Mutations in a minibinder against 4-carboxymuconolactone decarboxylase

The target was 4-carboxymuconolactone decarboxylase from Pseudomonadota, possibly one domain of it.

Target sequence: MDRKTRSFLNLAMICALNRPHELKLHIRGAINNGLTKDEIKEVFLQAAVYCGAPAAVDSFRIANEVFAEMEK

Starting binder: DNNAPPSKTALRVLYKLIKELKTVAKNSKDKKLIKEIKKAVKKIKKDIKEALKKGLPAKVLFKKVLKVAKELAKAGNPDVKTAKSLVKEIVELM

In silico complex, binder last:
């Protein structure tokens, strides 16, 4: 299993487990492993369908924070 | 990118939102809220159809849905407020 695929799986699992501190670290790691913003967004869109709105809201909020911190 | 049409997953989020709003209406005793939810669901379905027909960007579609969700959330229902928050965070990430 390549690093990019592993990052997709880890993001989805940590989102579902609702572990926001770990999620923030893994979003940064996913970008370093070559996942795009759009690919990360798709993981959290998928989570919104299957894991419920509260976990998805938290995941999108944390992603927004990480992306803002890493841009500019 | 910001100009991309909605992905299949993004559309599924909106259909899930519709289903959840219908569940809120089914479980509610507030007749005004039920009526407003039915109106909101019709508007969201129309917005999805328009976006697919015209090839509108995903962000444009979700902003239209956010406007509907914001109006609906004024009634104070906590599940509707959560749904509005989800759409808002998605729009901000796009």
């Amino acid at each position: 299993m390549d690093r990019k695929t592993r990052s997709f799986l880890n993001l989805a699992m940590i989102c579902a487990l609702n572990r926001p501190h770990e999620l923030k670290l893994h979003i940064r790691g996913a970008i370093n492993n070559g996942l795009t913003k759009d690919e990360i967004k798709e993981v959290f869109l998928q989570a919104a369908v299957y894991c419920g709105a509260p976990a998805a809201v938290d995941s999108f909020r944390i992603a927004n924070e990480v992306f803002a911190e890493m841009e500019k | 990118d910001n100009n991309a049409p909605p992905s299949k997953t993004a559309l599924r989020v909106l259909y899930k939102l519709i289903k959840e709003l219908k569940t809120v209406a089914k479980n509610s005793k507030d007749k005004k809220l039920i009526k407003e939810i039915k109106k909101a669901v019709k508007k969201i379905k129309k917005d999805i159809k328009e976006a697919l027909k015209k090839g509108l960007p995903a962000k444009v579609l979700f902003k239209k849905v956010l406007k509907v969700a914001k109006e609906l959330a004024k009634a104070g229902n906590p599940d509707v407020k959560t749904a509005k928050s989800l759409v808002k965070e998605i729009v901000e990430l796009m």

All structures and outcomes here were computed, and none was confirmed by experiment.

1. The first variant changed the binder's L to Q at position 93 and M to Y at position 94. Predicted binding stayed about the same, so the starting design remained the running best. L93, in helix 4, had rested against target K41, F60, A63, N64 and F67. Q93 kept K41 and F60 and hydrogen-bonded to N64, but left A63 and F67, while binder L86 lost target A56. Terminal residue 94 made little contact in either form. Position 93 apparently had room for a neutral polar side chain.

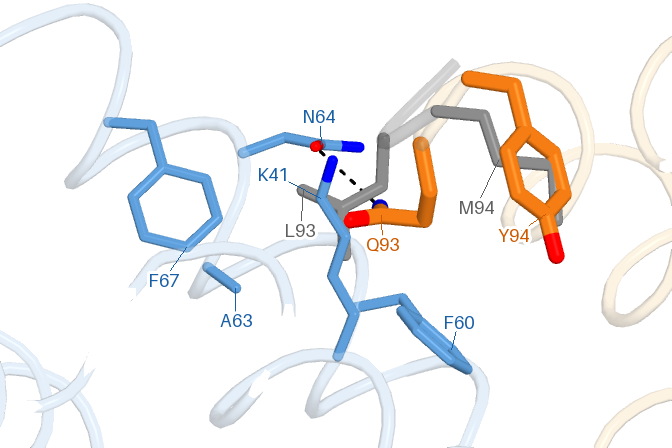
L to Q at position 93 and M to Y at position 94 near target K41, F60 and N64, with old side chains gray, new ones orange and target residues blue. Throughout, dashed lines are the polar contacts of just the one model drawn; the discussion ignores those that don't recur across predictions.

2. With S to V at position 7 and V to F at position 13, computed binding went down. Binder S7, in the opening loop, had hydrogen-bonded to target E42, and V13, in helix 1, had touched target L45. Valine lacks the hydroxyl for that bond, and phenylalanine may have been too bulky. The variant had no reliable placement, so both explanations are inferences.

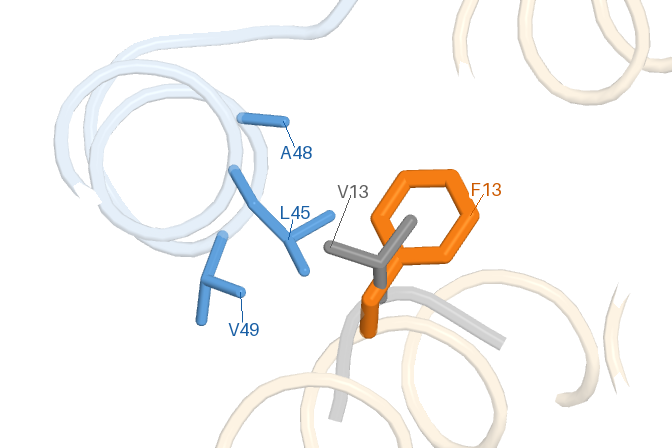
V to F at position 13, beside target L45, A48 and V49.

3. Changing I to T at position 90 and L to P at position 93 gave a predicted loss. Binder I90 had lain against target L45 and F60, a greasy surface less suited to threonine. Proline tends to distort helices and could have displaced the backbone at 93, which had hydrogen-bonded to target K41 and N64. The modelled complex was too uncertain to check either idea.

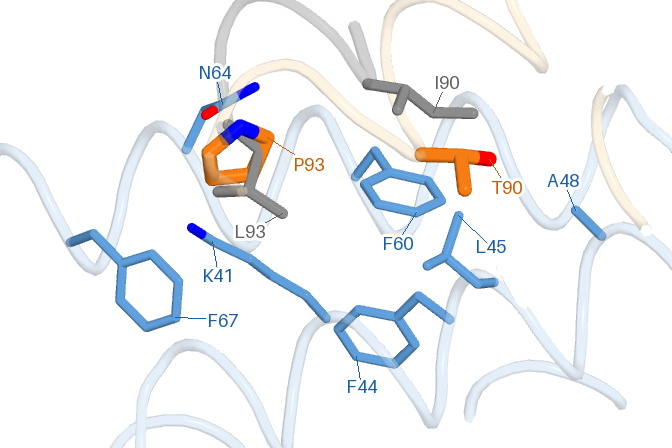
L to P at position 93 and I to T at position 90, overlaid on the earlier design's pose near target K41, L45 and F60.

4. Next came L to M at position 86 and M to N at position 94, and predicted binding was weaker. No trustworthy arrangement emerged. Binder M94 had only grazed target K41, whereas L86, in helix 4, had nestled among target A48, A53, A56, V57 and F60. That makes 86 the likelier cause, perhaps because the longer, more flexible methionine fitted this hydrophobic patch poorly.

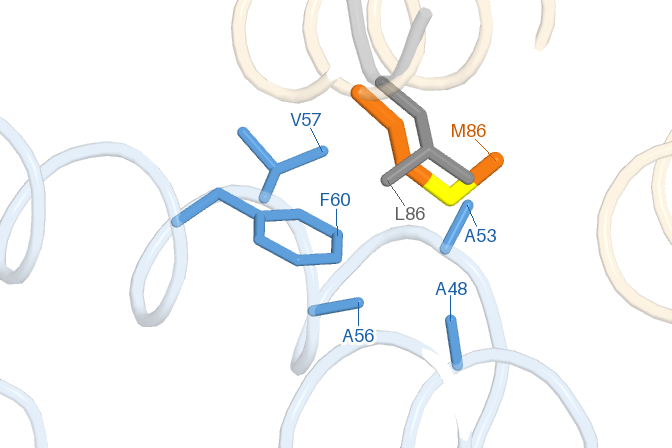
L to M at position 86, among target A48, A53, A56, V57 and F60.

5. This variant combined A to M at position 10 with L to A at position 86. Predicted affinity was essentially unchanged, and the starting design stayed the running best. Binder A86 reached only target A53, but M10 settled against target L45, which alanine had scarcely reached. Binder T9 and K16 added packing on target E42 and V49, respectively, and binder E20 hydrogen-bonded to the target's A53 backbone, although binder S7 lost its bond to E42. New contacts along helix 1 may have offset the smaller side chain at 86.

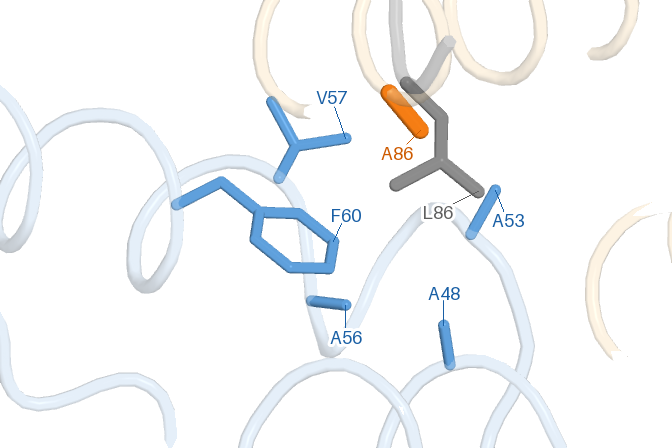
L to A at position 86, facing target A53, V57 and F60.

6. Predicted affinity decreased with T to K at position 9 and L to E at position 93. Binder T9 had hydrogen-bonded to target E42 while fitting against L45 and Q46, a short-range arrangement that lysine might not reproduce. Glutamate at 93 would bring a charge near the target's F60 and F67 rings. Either could have mattered, and the binder's position was left unresolved.

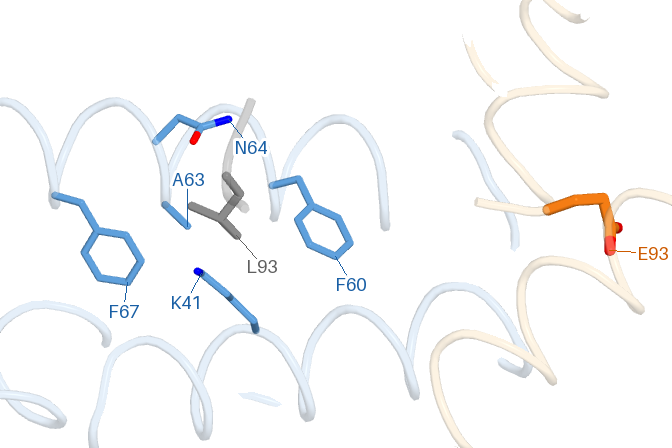
L to E at position 93, superimposed on the earlier design's pose with target K41, F60 and F67.

7. Replacing K with W at position 16 and E with D at position 92 made computed binding go down. Binder K16 had reached from helix 1 to hydrogen-bond with the backbone of target V49, while E92 had only brushed target N64. A rigid indole may be a poor substitute for lysine's flexible amine, and aspartate is less favorable in helices. There was no dependable structure to distinguish these effects.

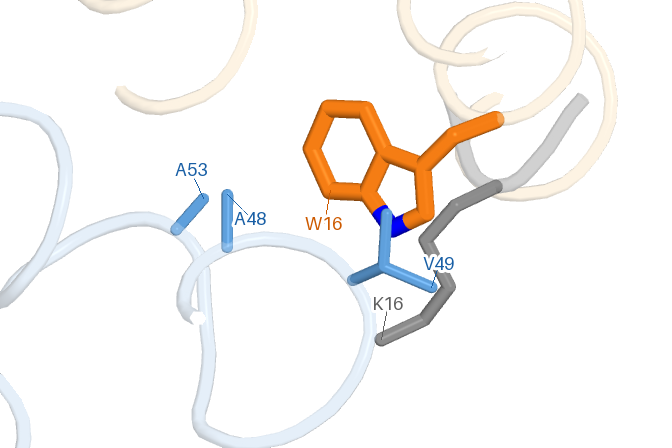
K to W at position 16, near target A48, V49 and A53.

8. The pair S to A at position 85 and L to F at position 86 brought a predicted loss, without a convincing bound structure. Binder S85 had been at the fringe of target V57, so little direct contact was at stake there. More plausibly, the ring at 86 crowded the patch around target A53, A56 and F60 that had accommodated leucine.

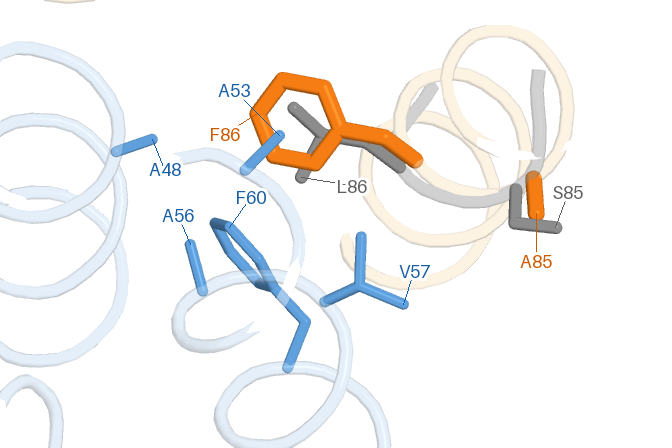
L to F at position 86 and S to A at position 85, with target A53, A56, V57 and F60.

9. With D to S at position 1 and L to T at position 93, predicted binding was much stronger, and both mutations entered the running best. Binder S1 made a backbone hydrogen bond to target D38, which D1 had hardly approached. Removing a negative charge there may have eased repulsion. Binder T93 kept the backbone bonds to target K41 and N64 and packing on K41, F60 and N64, but gave up A63 and F67. These contacts do not readily explain so large a predicted gain, and neither mutation can be credited alone.

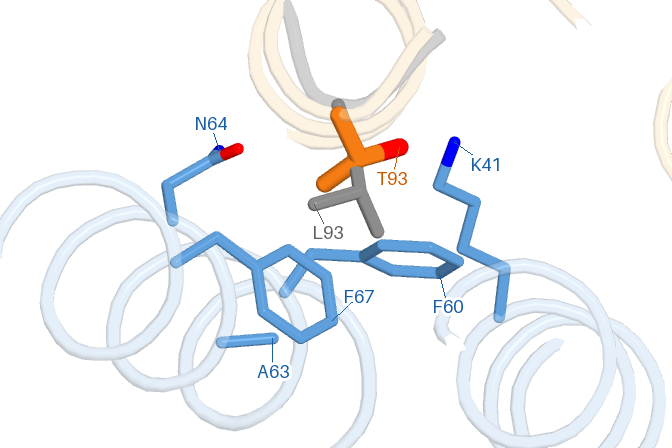
L to T at position 93, with target K41, F60, A63, N64 and F67.

10. Mutating S to E at position 85 and E to D at position 89 sent computed binding sharply down. In the running best, binder S85 sat against target V57. Binder E89 lay along target F60 and R61, formed a salt bridge with R61 and hydrogen-bonded to N64. Aspartate keeps the charge but may lack the reach, while E85 would put a charge beside a hydrophobic residue. The variant's own contacts could not be established.

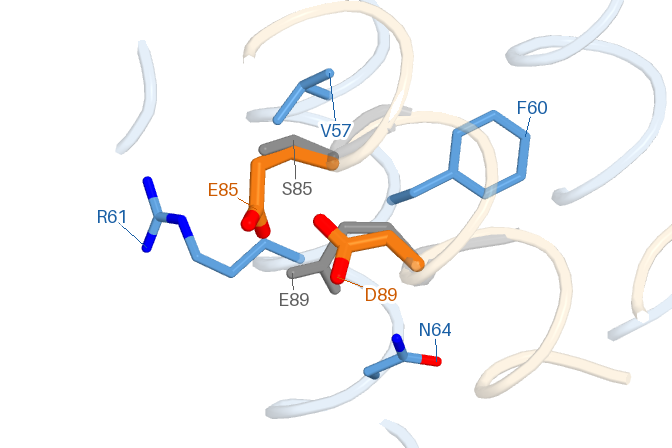
E to D at position 89 and S to E at position 85, near target V57, F60, R61 and N64.

11. Here V to E at position 13 accompanied E to D at position 89. The result was a large predicted loss, with no settled binding mode. Glutamate seems ill suited to replace binder V13 against the nonpolar target L45. The shared D89 in this variant and the previous one also suggested that negative charge alone was insufficient opposite target R61, although the accompanying mutations could explain both results.

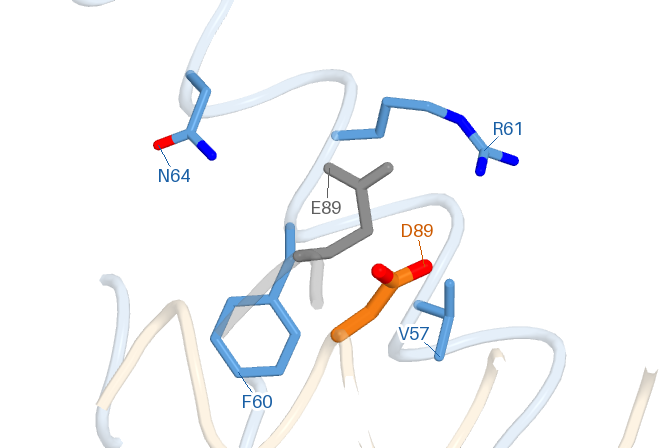
E to D at position 89, opposite target V57, F60, R61 and N64.

12. Changing E to L at position 89 and T to F at position 93 made predicted affinity increase greatly. Both were carried forward in the running best, along with S1. Binder L89 gave up the salt bridge and the contact with target F60, but packed against V57 and R61 and kept a backbone hydrogen bond to N64. Binder F93 spread across target K37, K41, F60, A63, N64 and F67, with its backbone bonding to K37 and N64. Broader nonpolar contact, including aromatic rings and the carbon stems of lysine and arginine, plausibly outweighed the lost charge pair. The two mutations' contributions could not be separated.

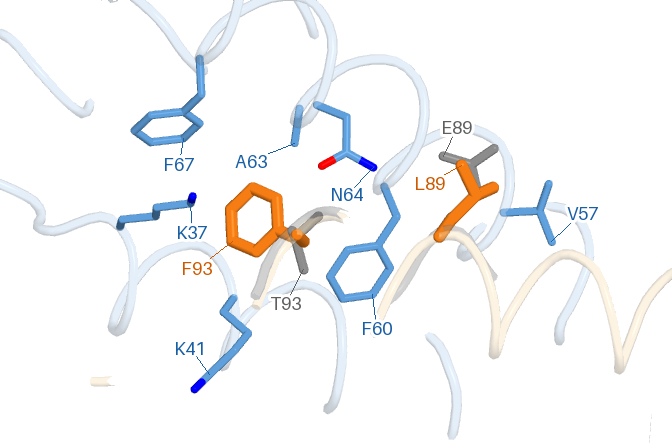
T to F at position 93 and E to L at position 89, with target K37, K41, V57, F60, N64 and F67.

13. Predicted binding was much weaker after A to L at position 83 and I to T at position 90. Binder L83 only skimmed target A53, where alanine had made no lasting contact. T90 retained target L45 but lost F60. Binder L86 and L89 picked up target A48 and F60, respectively, yet binder T9 lost its hydrogen bond to target E42, and the backbones of 89 and 93 lost theirs to target N64. A smaller, polar residue at 90 may have let helix 4 shift.

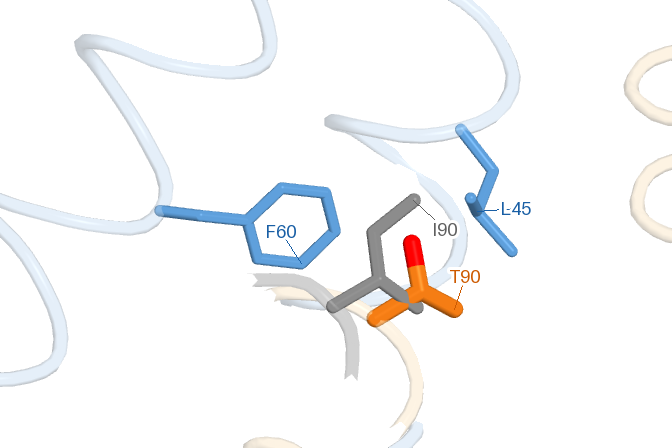
I to T at position 90, beside target L45 and F60.

14. A to R at position 10 together with K to R at position 16 produced a large predicted loss. Binder R10 formed a salt bridge with target E42, and R16 kept the bond to the target's V49 backbone while adding packing there. Binder L86 and L89 also gained target A48 and F60, respectively. However, binder S7 and T9 both lost their hydrogen bonds to E42, and T9 left target Q46. The new salt bridge may have displaced a better arrangement of short polar side chains.

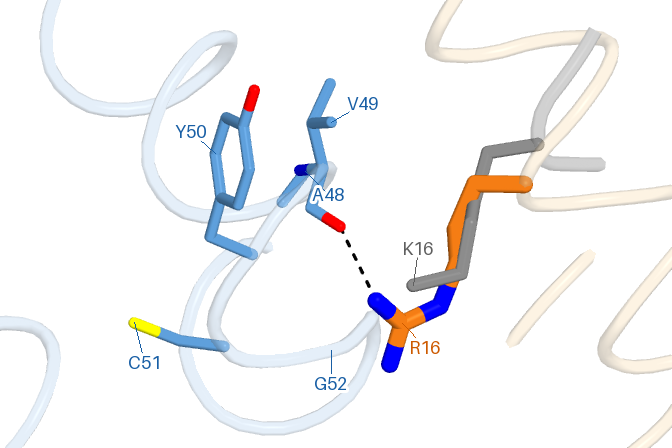
K to R at position 16, near target A48, V49, Y50, C51 and G52.

15. Computed binding went far down with R to K at position 12 and L to K at position 86, and the complex was poorly defined. Binder R12 had made only glancing contact with target V49, and its replacement was conservative. Lysine at 86 is the stronger suspect, since it would carry a charge into the hydrophobic patch of target A53, A56, V57 and F60.

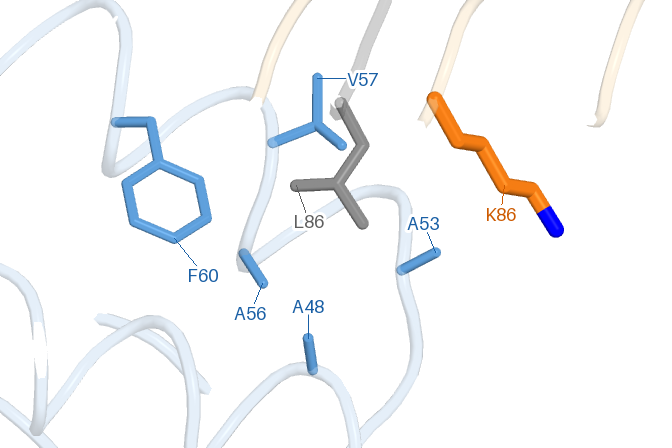
L to K at position 86, facing target A53, A56, V57 and F60.

16. For L to R at position 89 and I to N at position 90, predicted affinity decreased steeply. Binder L89 had leaned on target V57 and R61, where arginine would meet a like charge. Asparagine at 90 would replace isoleucine's nonpolar contact with target L45 and F60 with a polar amide. Both are chemical inferences, as the prediction offered no firm docking geometry.

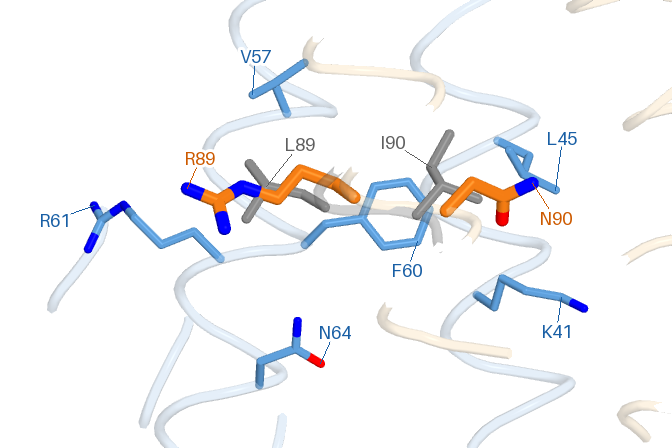
L to R at position 89 and I to N at position 90, with target L45, V57, F60 and R61.

17. The mutations E to K at position 92 and F to L at position 93 left predicted binding much weaker, with no credible placement. Binder E92 had been peripheral to target N64, while F93 had covered the surface from target K37 to F67. Leucine may have filled that space less well, although it had been accommodated in the starting design. The charge reversal at 92, on a helix facing several basic target residues, could also have been responsible.

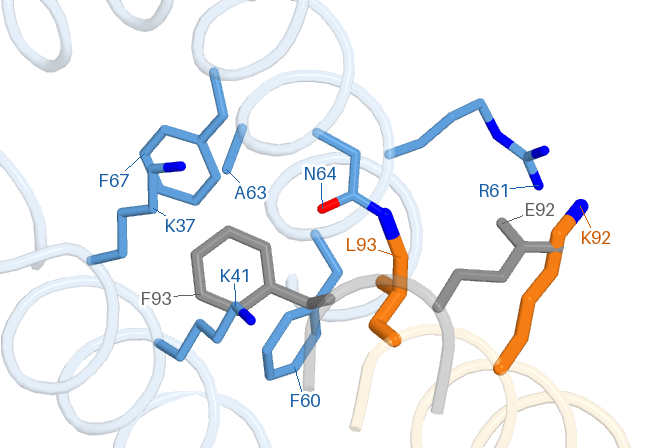
F to L at position 93 and E to K at position 92, near target K37, K41, F60, R61, N64 and F67.

18. A large predicted loss followed S to A at position 85 and L to I at position 86. Isoleucine matches leucine in size but branches closer to the backbone, which may have spoiled the fit against target A53, A56, V57 and F60. Binder S85 had only marginal contact with V57, but the uncertain structure could not rule out an effect there.

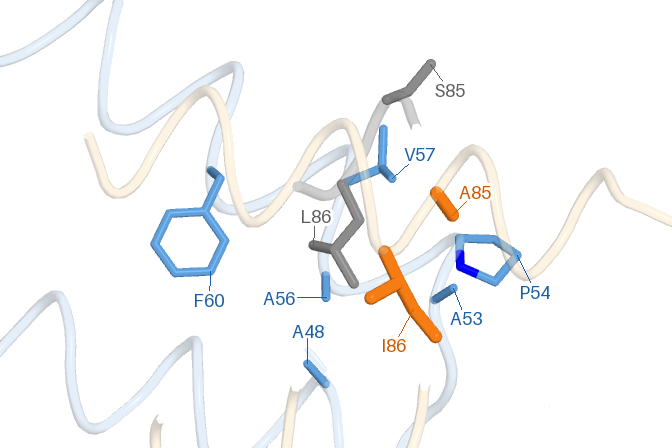
L to I at position 86 and S to A at position 85, placed on the earlier design's pose with target A53, A56, V57 and F60.

19. With S to G at position 7 and L to F at position 86, computed binding went down heavily, and the binder found no well-supported position. Glycine removed the hydroxyl with which binder S7 had bonded to target E42, and probably loosened the loop. Phenylalanine may again have been too large for the site around target A53 and A56, as suspected in variant 8.

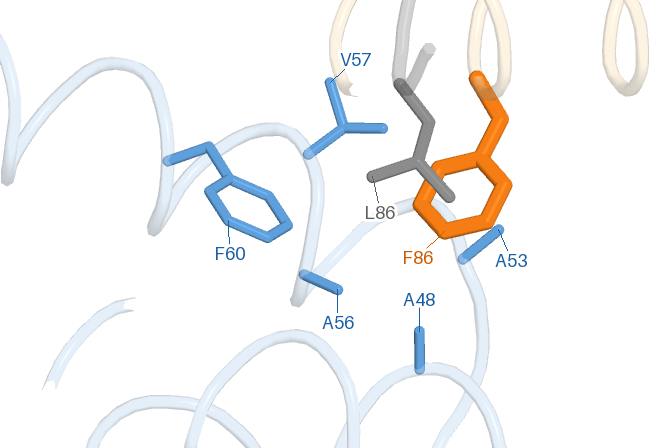
L to F at position 86, among target A48, A53, A56, V57 and F60.

The overall best was variant 12, which had a confidently modelled interface and much stronger predicted binding than the start. Its net mutations were D to S at position 1, E to L at position 89 and L to F at position 93.

Final binder: SNNAPPSKTALRVLYKLIKELKTVAKNSKDKKLIKEIKKAVKKIKKDIKEALKKGLPAKVLFKKVLKVAKELAKAGNPDVKTAKSLVKLIVEFM

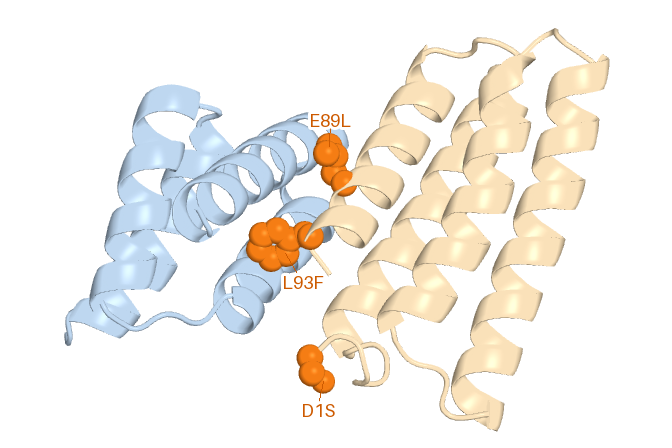
The whole final complex, with the target pale blue, the binder pale orange and side chains that differ from the start as orange spheres.

Since every variant carried two mutations, preferences at single positions remain inferences. The predictions favored a largely hydrophobic face on binder helix 4: L86 against target A53, A56, V57 and F60, L89 against V57 and R61, and I90 against L45 and F60. Binder T82 extended that face to target A53 and P54. Position 93 accommodated neutral polar residues, but the best design had phenylalanine there, covering target F60, F67 and the K37 and K41 side chains, with backbone hydrogen bonds to K37 and N64.

At the binder's other end, the predictions favored small hydroxyl-bearing residues at 7 and 9 for target E42, a compact nonpolar residue at 13 for target L45, and lysine at 16 for the target's V49 backbone. Serine at 1 came with a predicted gain, although it was not among the final design's main contacts.

The predictions argued against larger, charged or differently branched residues at binder position 86, where alanine was tolerated in a variant that also carried M10. They also disfavored variants with polar residues at 90, aspartate or arginine at 89, and proline or glutamate at 93. Overall, they favored close nonpolar packing around target F60 and intact hydrogen bonds to target E42 and N64 over salt bridges.